The binder covers a mixed surface on a bacterial nucleotidyltransferase domain-containing protein: a group of arginines, a cluster of aspartates and a patch of aromatic side chains. It is a helical minibinder of 66 residues, and it meets this surface with its first helix, the following loop and part of its second helix. All structures and binding outcomes here are computed predictions, not laboratory measurements.

Target sequence: MNKKAAVNVASRKYNPREKISRRAINSVVQRIISHYDVEKIILFGSYAYGNPMEGSDVDILVVMNHNKTNNRKQMFEISRMLAPREFPMDIIVRTPNDIQTRIPQGDWFLKDIVEKGLILFDRTR

Starting binder: MSEQDAERLEDVRYALKRHPEFNTEKKLRKALKFVERLAKSSSDPVIDYVLEEVRERLEELEEEKR

Backbone model:
Amino acid sequence: MNKKAAVNVASRKYNPREKISRRAINSVVQRIISHYDVEKIILFGSYAYGNPMEGSDVDILVVMNHNKTNNRKQMFEISRMLAPREFPMDIIVRTPNDIQTRIPQGDWFLKDIVEKGLILFDRTR
Amino acid sequence: MSEQDAERLEDVRYALKRHPEFNTEKKLRKALKFVERLAKSSSDPVIDYVLEEVRERLEELEEEKR
Repeated sequence: MNKKAAVNVASRKYNPREKISRRAINSVVQRIISHYDVEKIILFGSYAYGNPMEGSDVDILVVMNHNKTNNRKQMFEISRMLAPREFPMDIIVRTPNDIQTRIPQGDWFLKDIVEKGLILFDRTR
Repeated sequence: MSEQDAERLEDVRYALKRHPEFNTEKKLRKALKFVERLAKSSSDPVIDYVLEEVRERLEELEEEKR
């Protein structure tokens, strides 16, 4: 049953017994792409390939260029922009150059995400 | 250790904790090969910690097959 919460709460406590909806995930994706010049956003992990269990975090890879010292600092900036969040989410940032160079060098983790993940946003039309 | 290697090492730790699909023997042995290579060229203590985690997970998988 849907509850009307619009009056009292700018954010609400995450309920780990509920699976996070695709609509909620897409809402976060839209916030990210409205603030940053993003090439691609890919959902991976149990929400992309499996049957997420209660309490599973949503895993996304954000492919974007940036001018921060490293990918982790850009990830922190996105996390700060998204706060307060309705649900837990793990964000990994990599540049397009990281993708292009690291997968041929044998980065199987990034390869699995790019090849098996669910594309939520792709700037190329 | 390079920035790229440090990020990849963190990806290994993340995958061990969060991605059951990473728990295949094939993928864990690839991760082991990578982390062992880092251990030969760097003395960063985090490398030894990740080595232990990967080896422990491989042992758990072998025991599950018995």

Each step makes substitutions in the parent sequence, meaning the best design so far, and is judged against it.

## Step 1: Arg8His

Binder Arg8, in the first helix, hydrogen-bonds to the backbone of target Gly106 and rests against Asp107. The prediction for Arg8His is a setback, and the parent sequence stays. The variant cannot be placed on the target with confidence, so its contacts are unknown. Histidine is shorter and mostly uncharged, and probably cannot replace arginine beside this acidic loop.

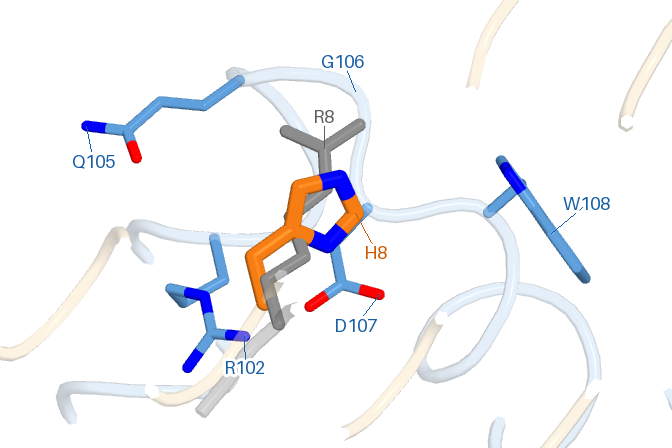
Arg8His, with the old side chain in gray, the new one in orange and target residues, including Gly106 and Asp107, in blue. In every panel, a dashed line is a polar contact in that particular model; only those that persist from model to model count as bonds in the text.

## Step 2: Gln4Val and Arg13Ala

In the first helix, binder Gln4 lies against target Arg102 and hydrogen-bonds to Gln105, while binder Arg13 has no steady target contact. Predicted binding improves greatly after Gln4Val and Arg13Ala, and this variant becomes the parent sequence.

Val4 keeps the Arg102 contact without the hydrogen bond, and Ala13 stays out of contact. Elsewhere, binder Glu10 gains a salt bridge to target Arg72, and binder Tyr14 leaves target Ile92. Removing Arg13 may free Glu10, one helical turn away, but neither substitution can be credited alone.

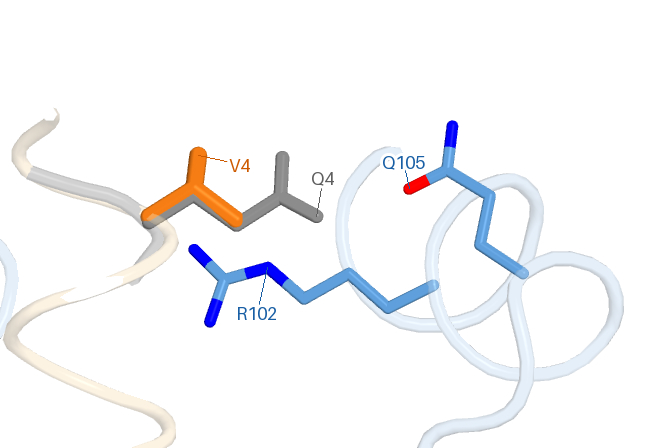
Gln4Val beside target Arg102 and Gln105.

## Step 3: Phe22Arg

Phe22, in the binder's loop, sits against target Trp108, Phe109 and Asp112. The Phe22Arg variant's modelled binding is far weaker than that of the parent sequence, which is kept. Arg22 touches target Tyr49 and pairs with Asp112, but comes close to positive Lys116. Binder His19 and Glu21 also lose their packing on target Asp59 and Tyr49, respectively. A salt bridge seems a poor exchange for a ring nestled among aromatics.

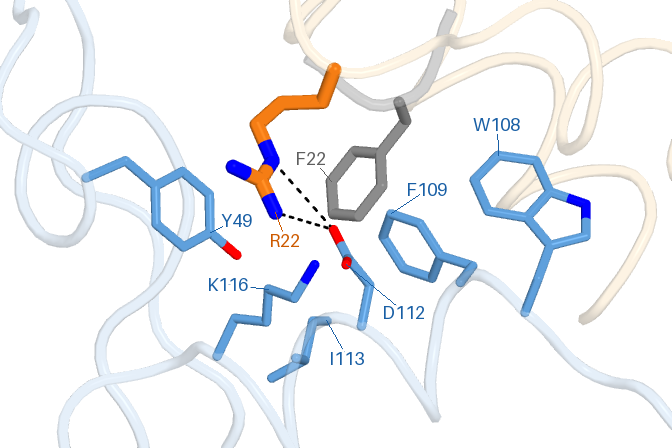
Phe22Arg among target Tyr49, Trp108, Phe109, Asp112 and Lys116.

## Step 4: Val4Gln and Asp11Met

Binder Val4 touches target Arg102. Binder Asp11, further along the helix, forms a salt bridge with target Arg94 and contacts Phe109, close to negative Asp107. Built into the parent sequence, Val4Gln and Asp11Met are predicted to loosen binding greatly, and both are dropped.

Gln4 recovers its hydrogen bond to target Gln105, and Met11 lies against Ile92 and Phe109. The salt bridge at position 11 disappears, as do those from binder Glu7 to target Arg94 and binder Arg8 to target Asp107. Lost charge pairing is a plausible cause, though the reversal at position 4 may contribute.

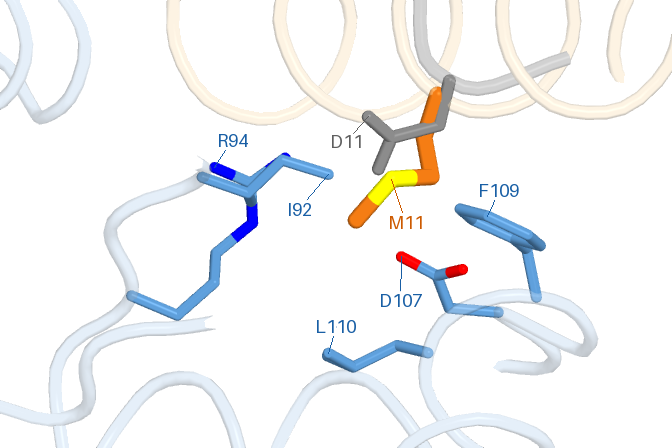
Asp11Met near target Ile92, Arg94, Asp107 and Phe109.

## Step 5: Tyr14Arg

Binder Tyr14, in the first helix, hydrogen-bonds to target Asp59 and Asp90 and leans on Phe109. In this binder, Tyr14Arg boosts predicted binding and is carried forward. Arg14 forms a salt bridge with Asp90 and lies along target Ile92. Binder Arg18, His19 and Phe22 gain packing against target Asp90, Phe109 and Tyr49, respectively. A positive charge probably suits the aspartate cluster well enough to outweigh the nearness of target Arg94.

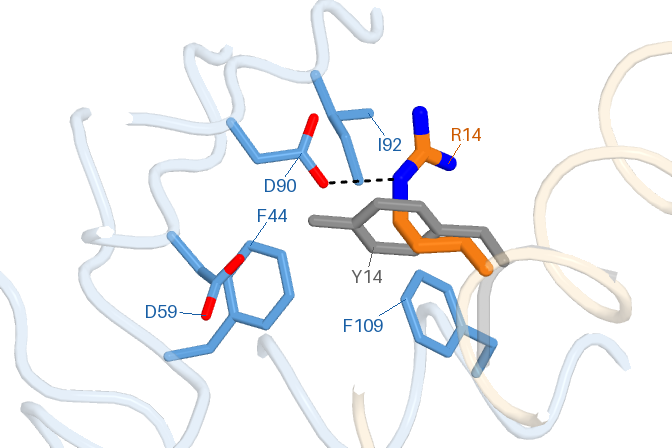
Tyr14Arg with target Asp59, Asp90, Ile92 and Phe109.

## Step 6: Glu7Ala and Arg18Glu

Binder Glu7 hydrogen-bonds to target Asn71 and forms salt bridges with Arg94 and Arg102. At the helix's far end, binder Arg18 pairs with target Asp57, Asp59 and Asp90. The computed verdict on Glu7Ala with Arg18Glu is a large setback, leaving the parent sequence unchanged. No reliable arrangement of the complex emerges. One substitution removes an acid from among arginines and the other points an acid at aspartates, so either could be responsible.

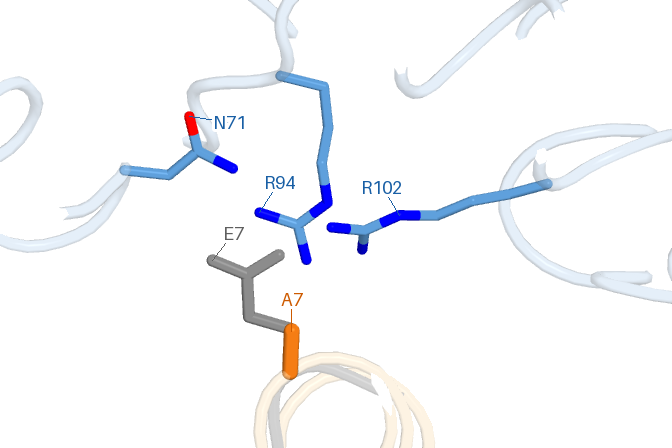
Glu7Ala, with the variant laid onto the parent's pose, near target Asn71, Arg94 and Arg102.

## Step 7: Glu10Ala and Glu21Asp

Binder Glu10 pairs with target Arg72, and Glu21 in the binder's loop rests on target Tyr49. Modelled binding deteriorates after Glu10Ala and Glu21Asp, so neither is kept. Ala10 has no steady partner, and the shorter Asp21 only grazes Tyr49. Both losses may matter, and this step cannot separate them.

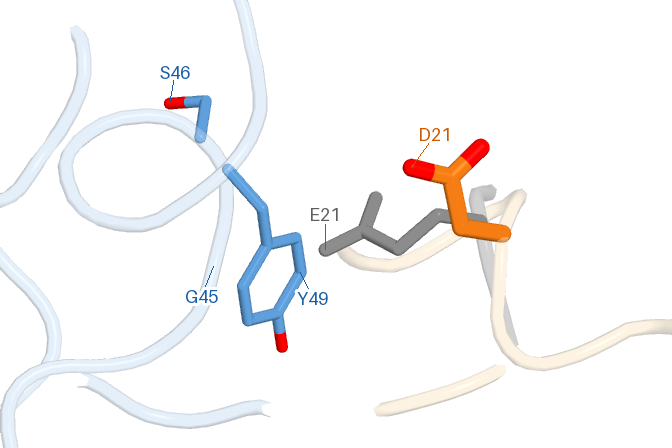
Glu21Asp beside target Gly45, Ser46 and Tyr49.

## Step 8: Glu7Lys and Arg14Thr

Binder Glu7 bridges target Arg94 and Arg102, while binder Arg14 meets target Asp90 and Ile92. The variant with Glu7Lys and Arg14Thr is expected to bind far more weakly than the parent sequence and is discarded. Its placement is too uncertain to assign contacts. Lysine would face like charges, and threonine is neutral and probably too short to reach Asp90.

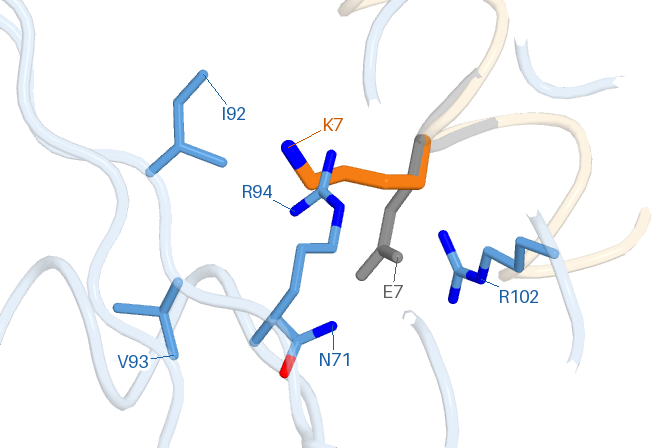
Glu7Lys, with the variant laid onto the parent's pose, near target Asn71, Arg94 and Arg102.

## Step 9: Phe22Gln

Binder Phe22 now contacts target Tyr49 as well as Trp108, Phe109 and Asp112. Introduced into the parent sequence, Phe22Gln loosens predicted binding and is not retained. Gln22 keeps only Tyr49. Binder His19 loses target Phe109, and binder Arg18 loses its packing on Asp57 and its salt bridge to Asp59. As with arginine here, the disturbance spreads, suggesting that the phenyl ring helps seat the whole loop.

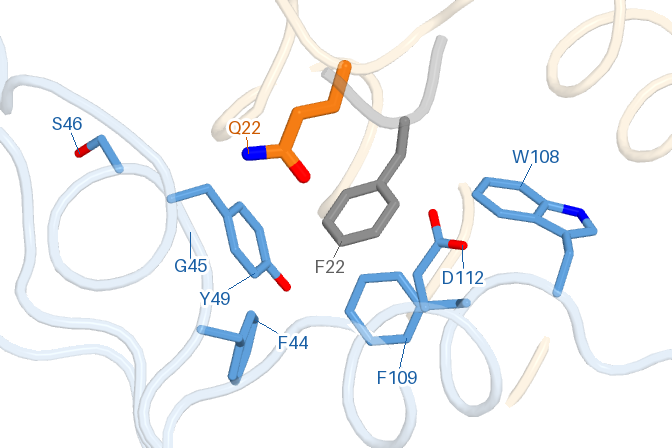
Phe22Gln among target Tyr49, Trp108, Phe109 and Asp112.

## Step 10: His19Ile

His19, in the binder's loop, touches target Phe44, Asp59 and Phe109. In this binder, His19Ile leaves predicted binding about the same, and the parent sequence keeps histidine. Ile19 holds on to the phenylalanines but not Asp59. Packing against the rings therefore seems to matter more here than histidine's polarity.

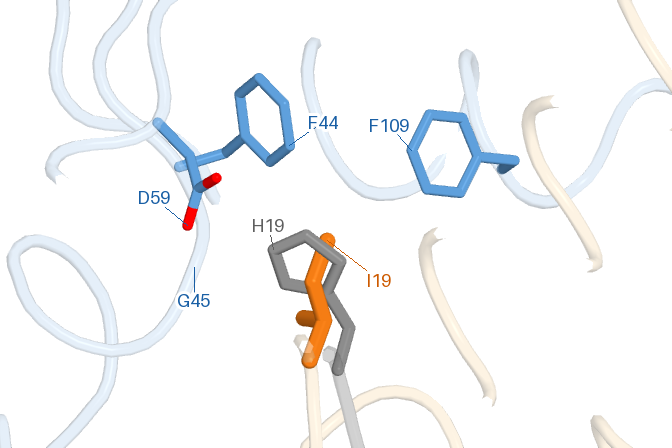
His19Ile beside target Phe44, Asp59 and Phe109.

## Step 11: Glu7Ala

Binder Glu7, the partner of target Asn71, Arg94 and Arg102, now changes alone. In summary, Glu7Ala is a large predicted setback, and the parent sequence stands. The binder has no dependable position on the target. Alanine offers neither charge nor a side-chain hydrogen bond, which likely explains the loss. This substitution could account for step 6 by itself, so the effect of Arg18Glu remains unknown.

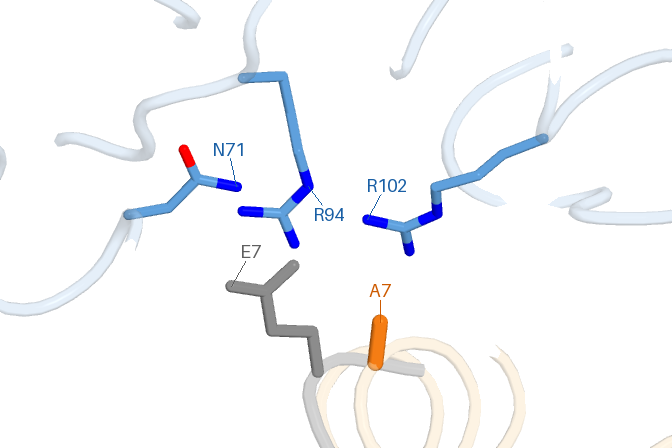
Glu7Ala with target Asn71, Arg94 and Arg102.

## Step 12: Asp11Arg

Binder Asp11 pairs with target Arg94 and touches Phe109, with target Asp107 nearby. Computed binding deteriorates sharply after Asp11Arg, which is set aside. The modelled complex is too uncertain to show new contacts. Arginine might in principle pair with Asp107, but replacing attraction to Arg94 with repulsion probably costs more. The methionine variant in step 4 also lacks that attraction.

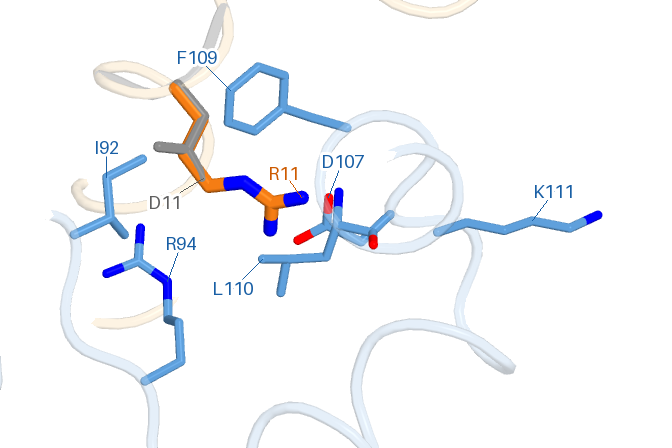
Asp11Arg, laid onto the parent's pose, near target Arg94, Asp107 and Phe109.

## Step 13: Val4Glu and Glu52Ala

Binder Val4 rests on target Arg102, while Glu52, in the binder's third helix, makes no lasting target contact. The variant with Val4Glu and Glu52Ala has stronger predicted binding than the parent sequence and replaces it. Glu4 still lies against Arg102, and Ala52 remains out of contact, so the contacts do not explain the gain. An acid near Arg102 may be favorable, but no salt bridge appears, and either substitution could be responsible.

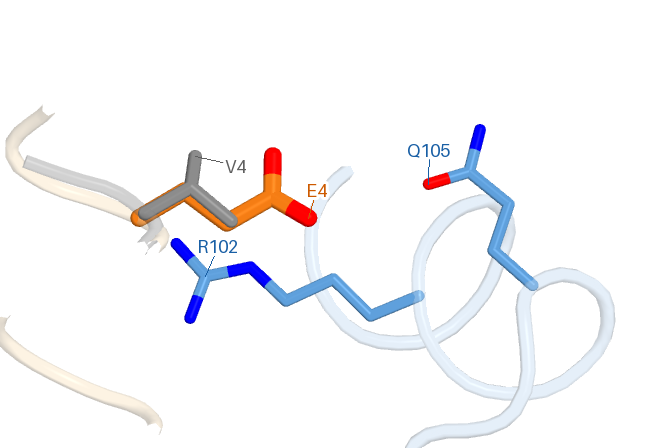
Val4Glu beside target Arg102 and Gln105.

## Step 14: Arg14Lys

Binder Arg14 pairs with target Asp90 and lies along Ile92. Placed in the new parent sequence, Arg14Lys loosens modelled binding, so arginine stays. Lys14 keeps the salt bridge and presses against Asp90, but loses Ile92. Charge alone appears insufficient, and arginine's broad, flat tip may supply useful packing.

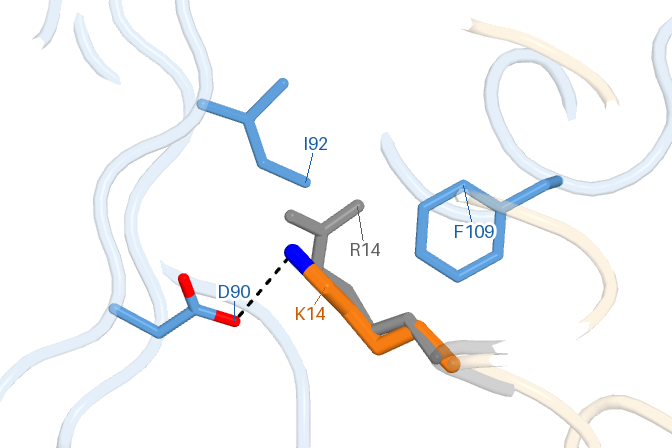
Arg14Lys with target Asp90, Ile92 and Phe109.

## Step 15: Glu7Leu

Besides its polar bonds, binder Glu7 packs against target Asn71 and Arg94, and it sits near negative Asp98. In this binder, Glu7Leu greatly reduces predicted binding and is rejected. No trustworthy bound arrangement results. Leucine supplies bulk that alanine lacks, yet also fares badly, which points to the carboxylate as the important feature.

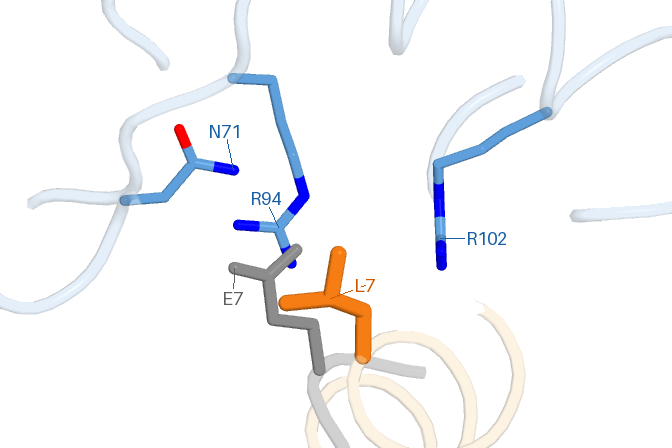
Glu7Leu near target Asn71, Arg94 and Arg102.

## Step 16: Glu7Lys and Arg8Lys

Binder Glu7 engages target Asn71, Arg94 and Arg102, and its neighbor Arg8 touches target Asp107. The prediction for Glu7Lys with Arg8Lys is a large setback, and neither is adopted. The binder's position is again unresolved. Charge reversal at position 7 is the likelier cause, given the other variants there, but the share of Arg8Lys is not isolated.

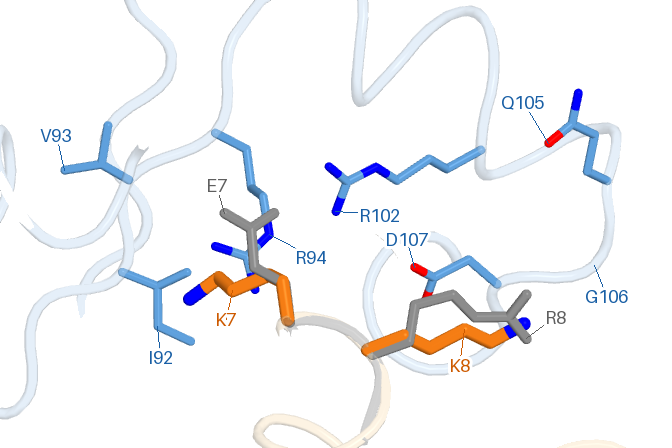
Glu7Lys and Arg8Lys, laid onto the parent's pose, near target Arg94, Arg102, Gly106 and Asp107.

## Step 17: Glu21Ser

Binder Glu21 lies against target Tyr49. Predicted binding deteriorates after Glu21Ser, and the parent sequence is retained. Ser21 makes no steady target contact, and binder Arg8 also slips from target Asp107. Together with the aspartate in step 7, this suggests that position 21 needs enough length to reach the tyrosine.

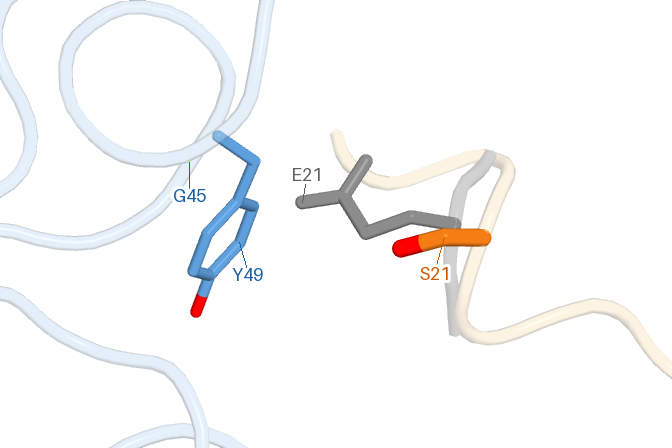
Glu21Ser beside target Gly45 and Tyr49.

## What the predictions favor

The best design is the one from step 13. It differs from the start by Gln4Glu, Arg13Ala, Tyr14Arg and Glu52Ala, has a confidently modelled interface and is predicted to bind far better.

Final binder: MSEEDAERLEDVARALKRHPEFNTEKKLRKALKFVERLAKSSSDPVIDYVLAEVRERLEELEEEKR

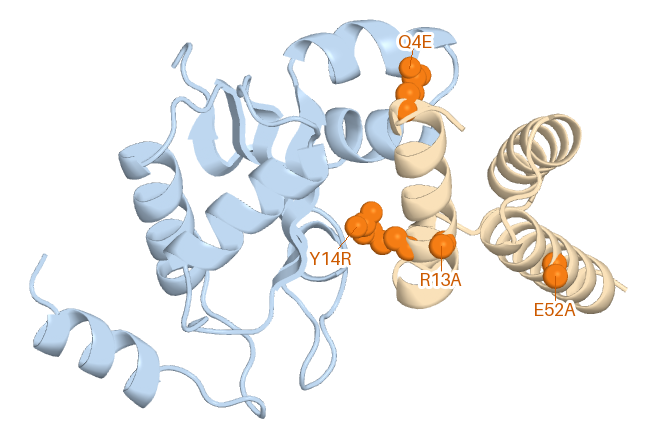
The final complex, with the target in pale blue, the binder in pale orange and the side chains that differ from the start as orange spheres.

The predictions favor a first helix whose charges complement the target's. Acids belong opposite the target's arginines: binder Glu7 at Arg94 and Arg102, and binder Asp11 at Arg94. Binder Glu10 and Glu4, at target Arg72 and Arg102, fit this pattern, though neither position is tested alone. Beside target Asp107, binder position 8 prefers arginine to histidine. Opposite the aspartate cluster, position 14 does better with arginine than with tyrosine or lysine, and binder Arg18 looks well matched on the evidence of its contacts.

In the binder's loop, the predictions favor packing against the target's aromatics. Position 22 does best with phenylalanine against target Tyr49, Trp108 and Phe109, position 21 appears to need a side chain as long as glutamate, and position 19 accepts histidine or isoleucine. The second helix also covers target Trp108, but its contribution is untested.

The changes to avoid are removing or reversing the negative charges facing target Arg94, shortening binder position 21, and trading binder Phe22 for a polar side chain, even one that gains a salt bridge.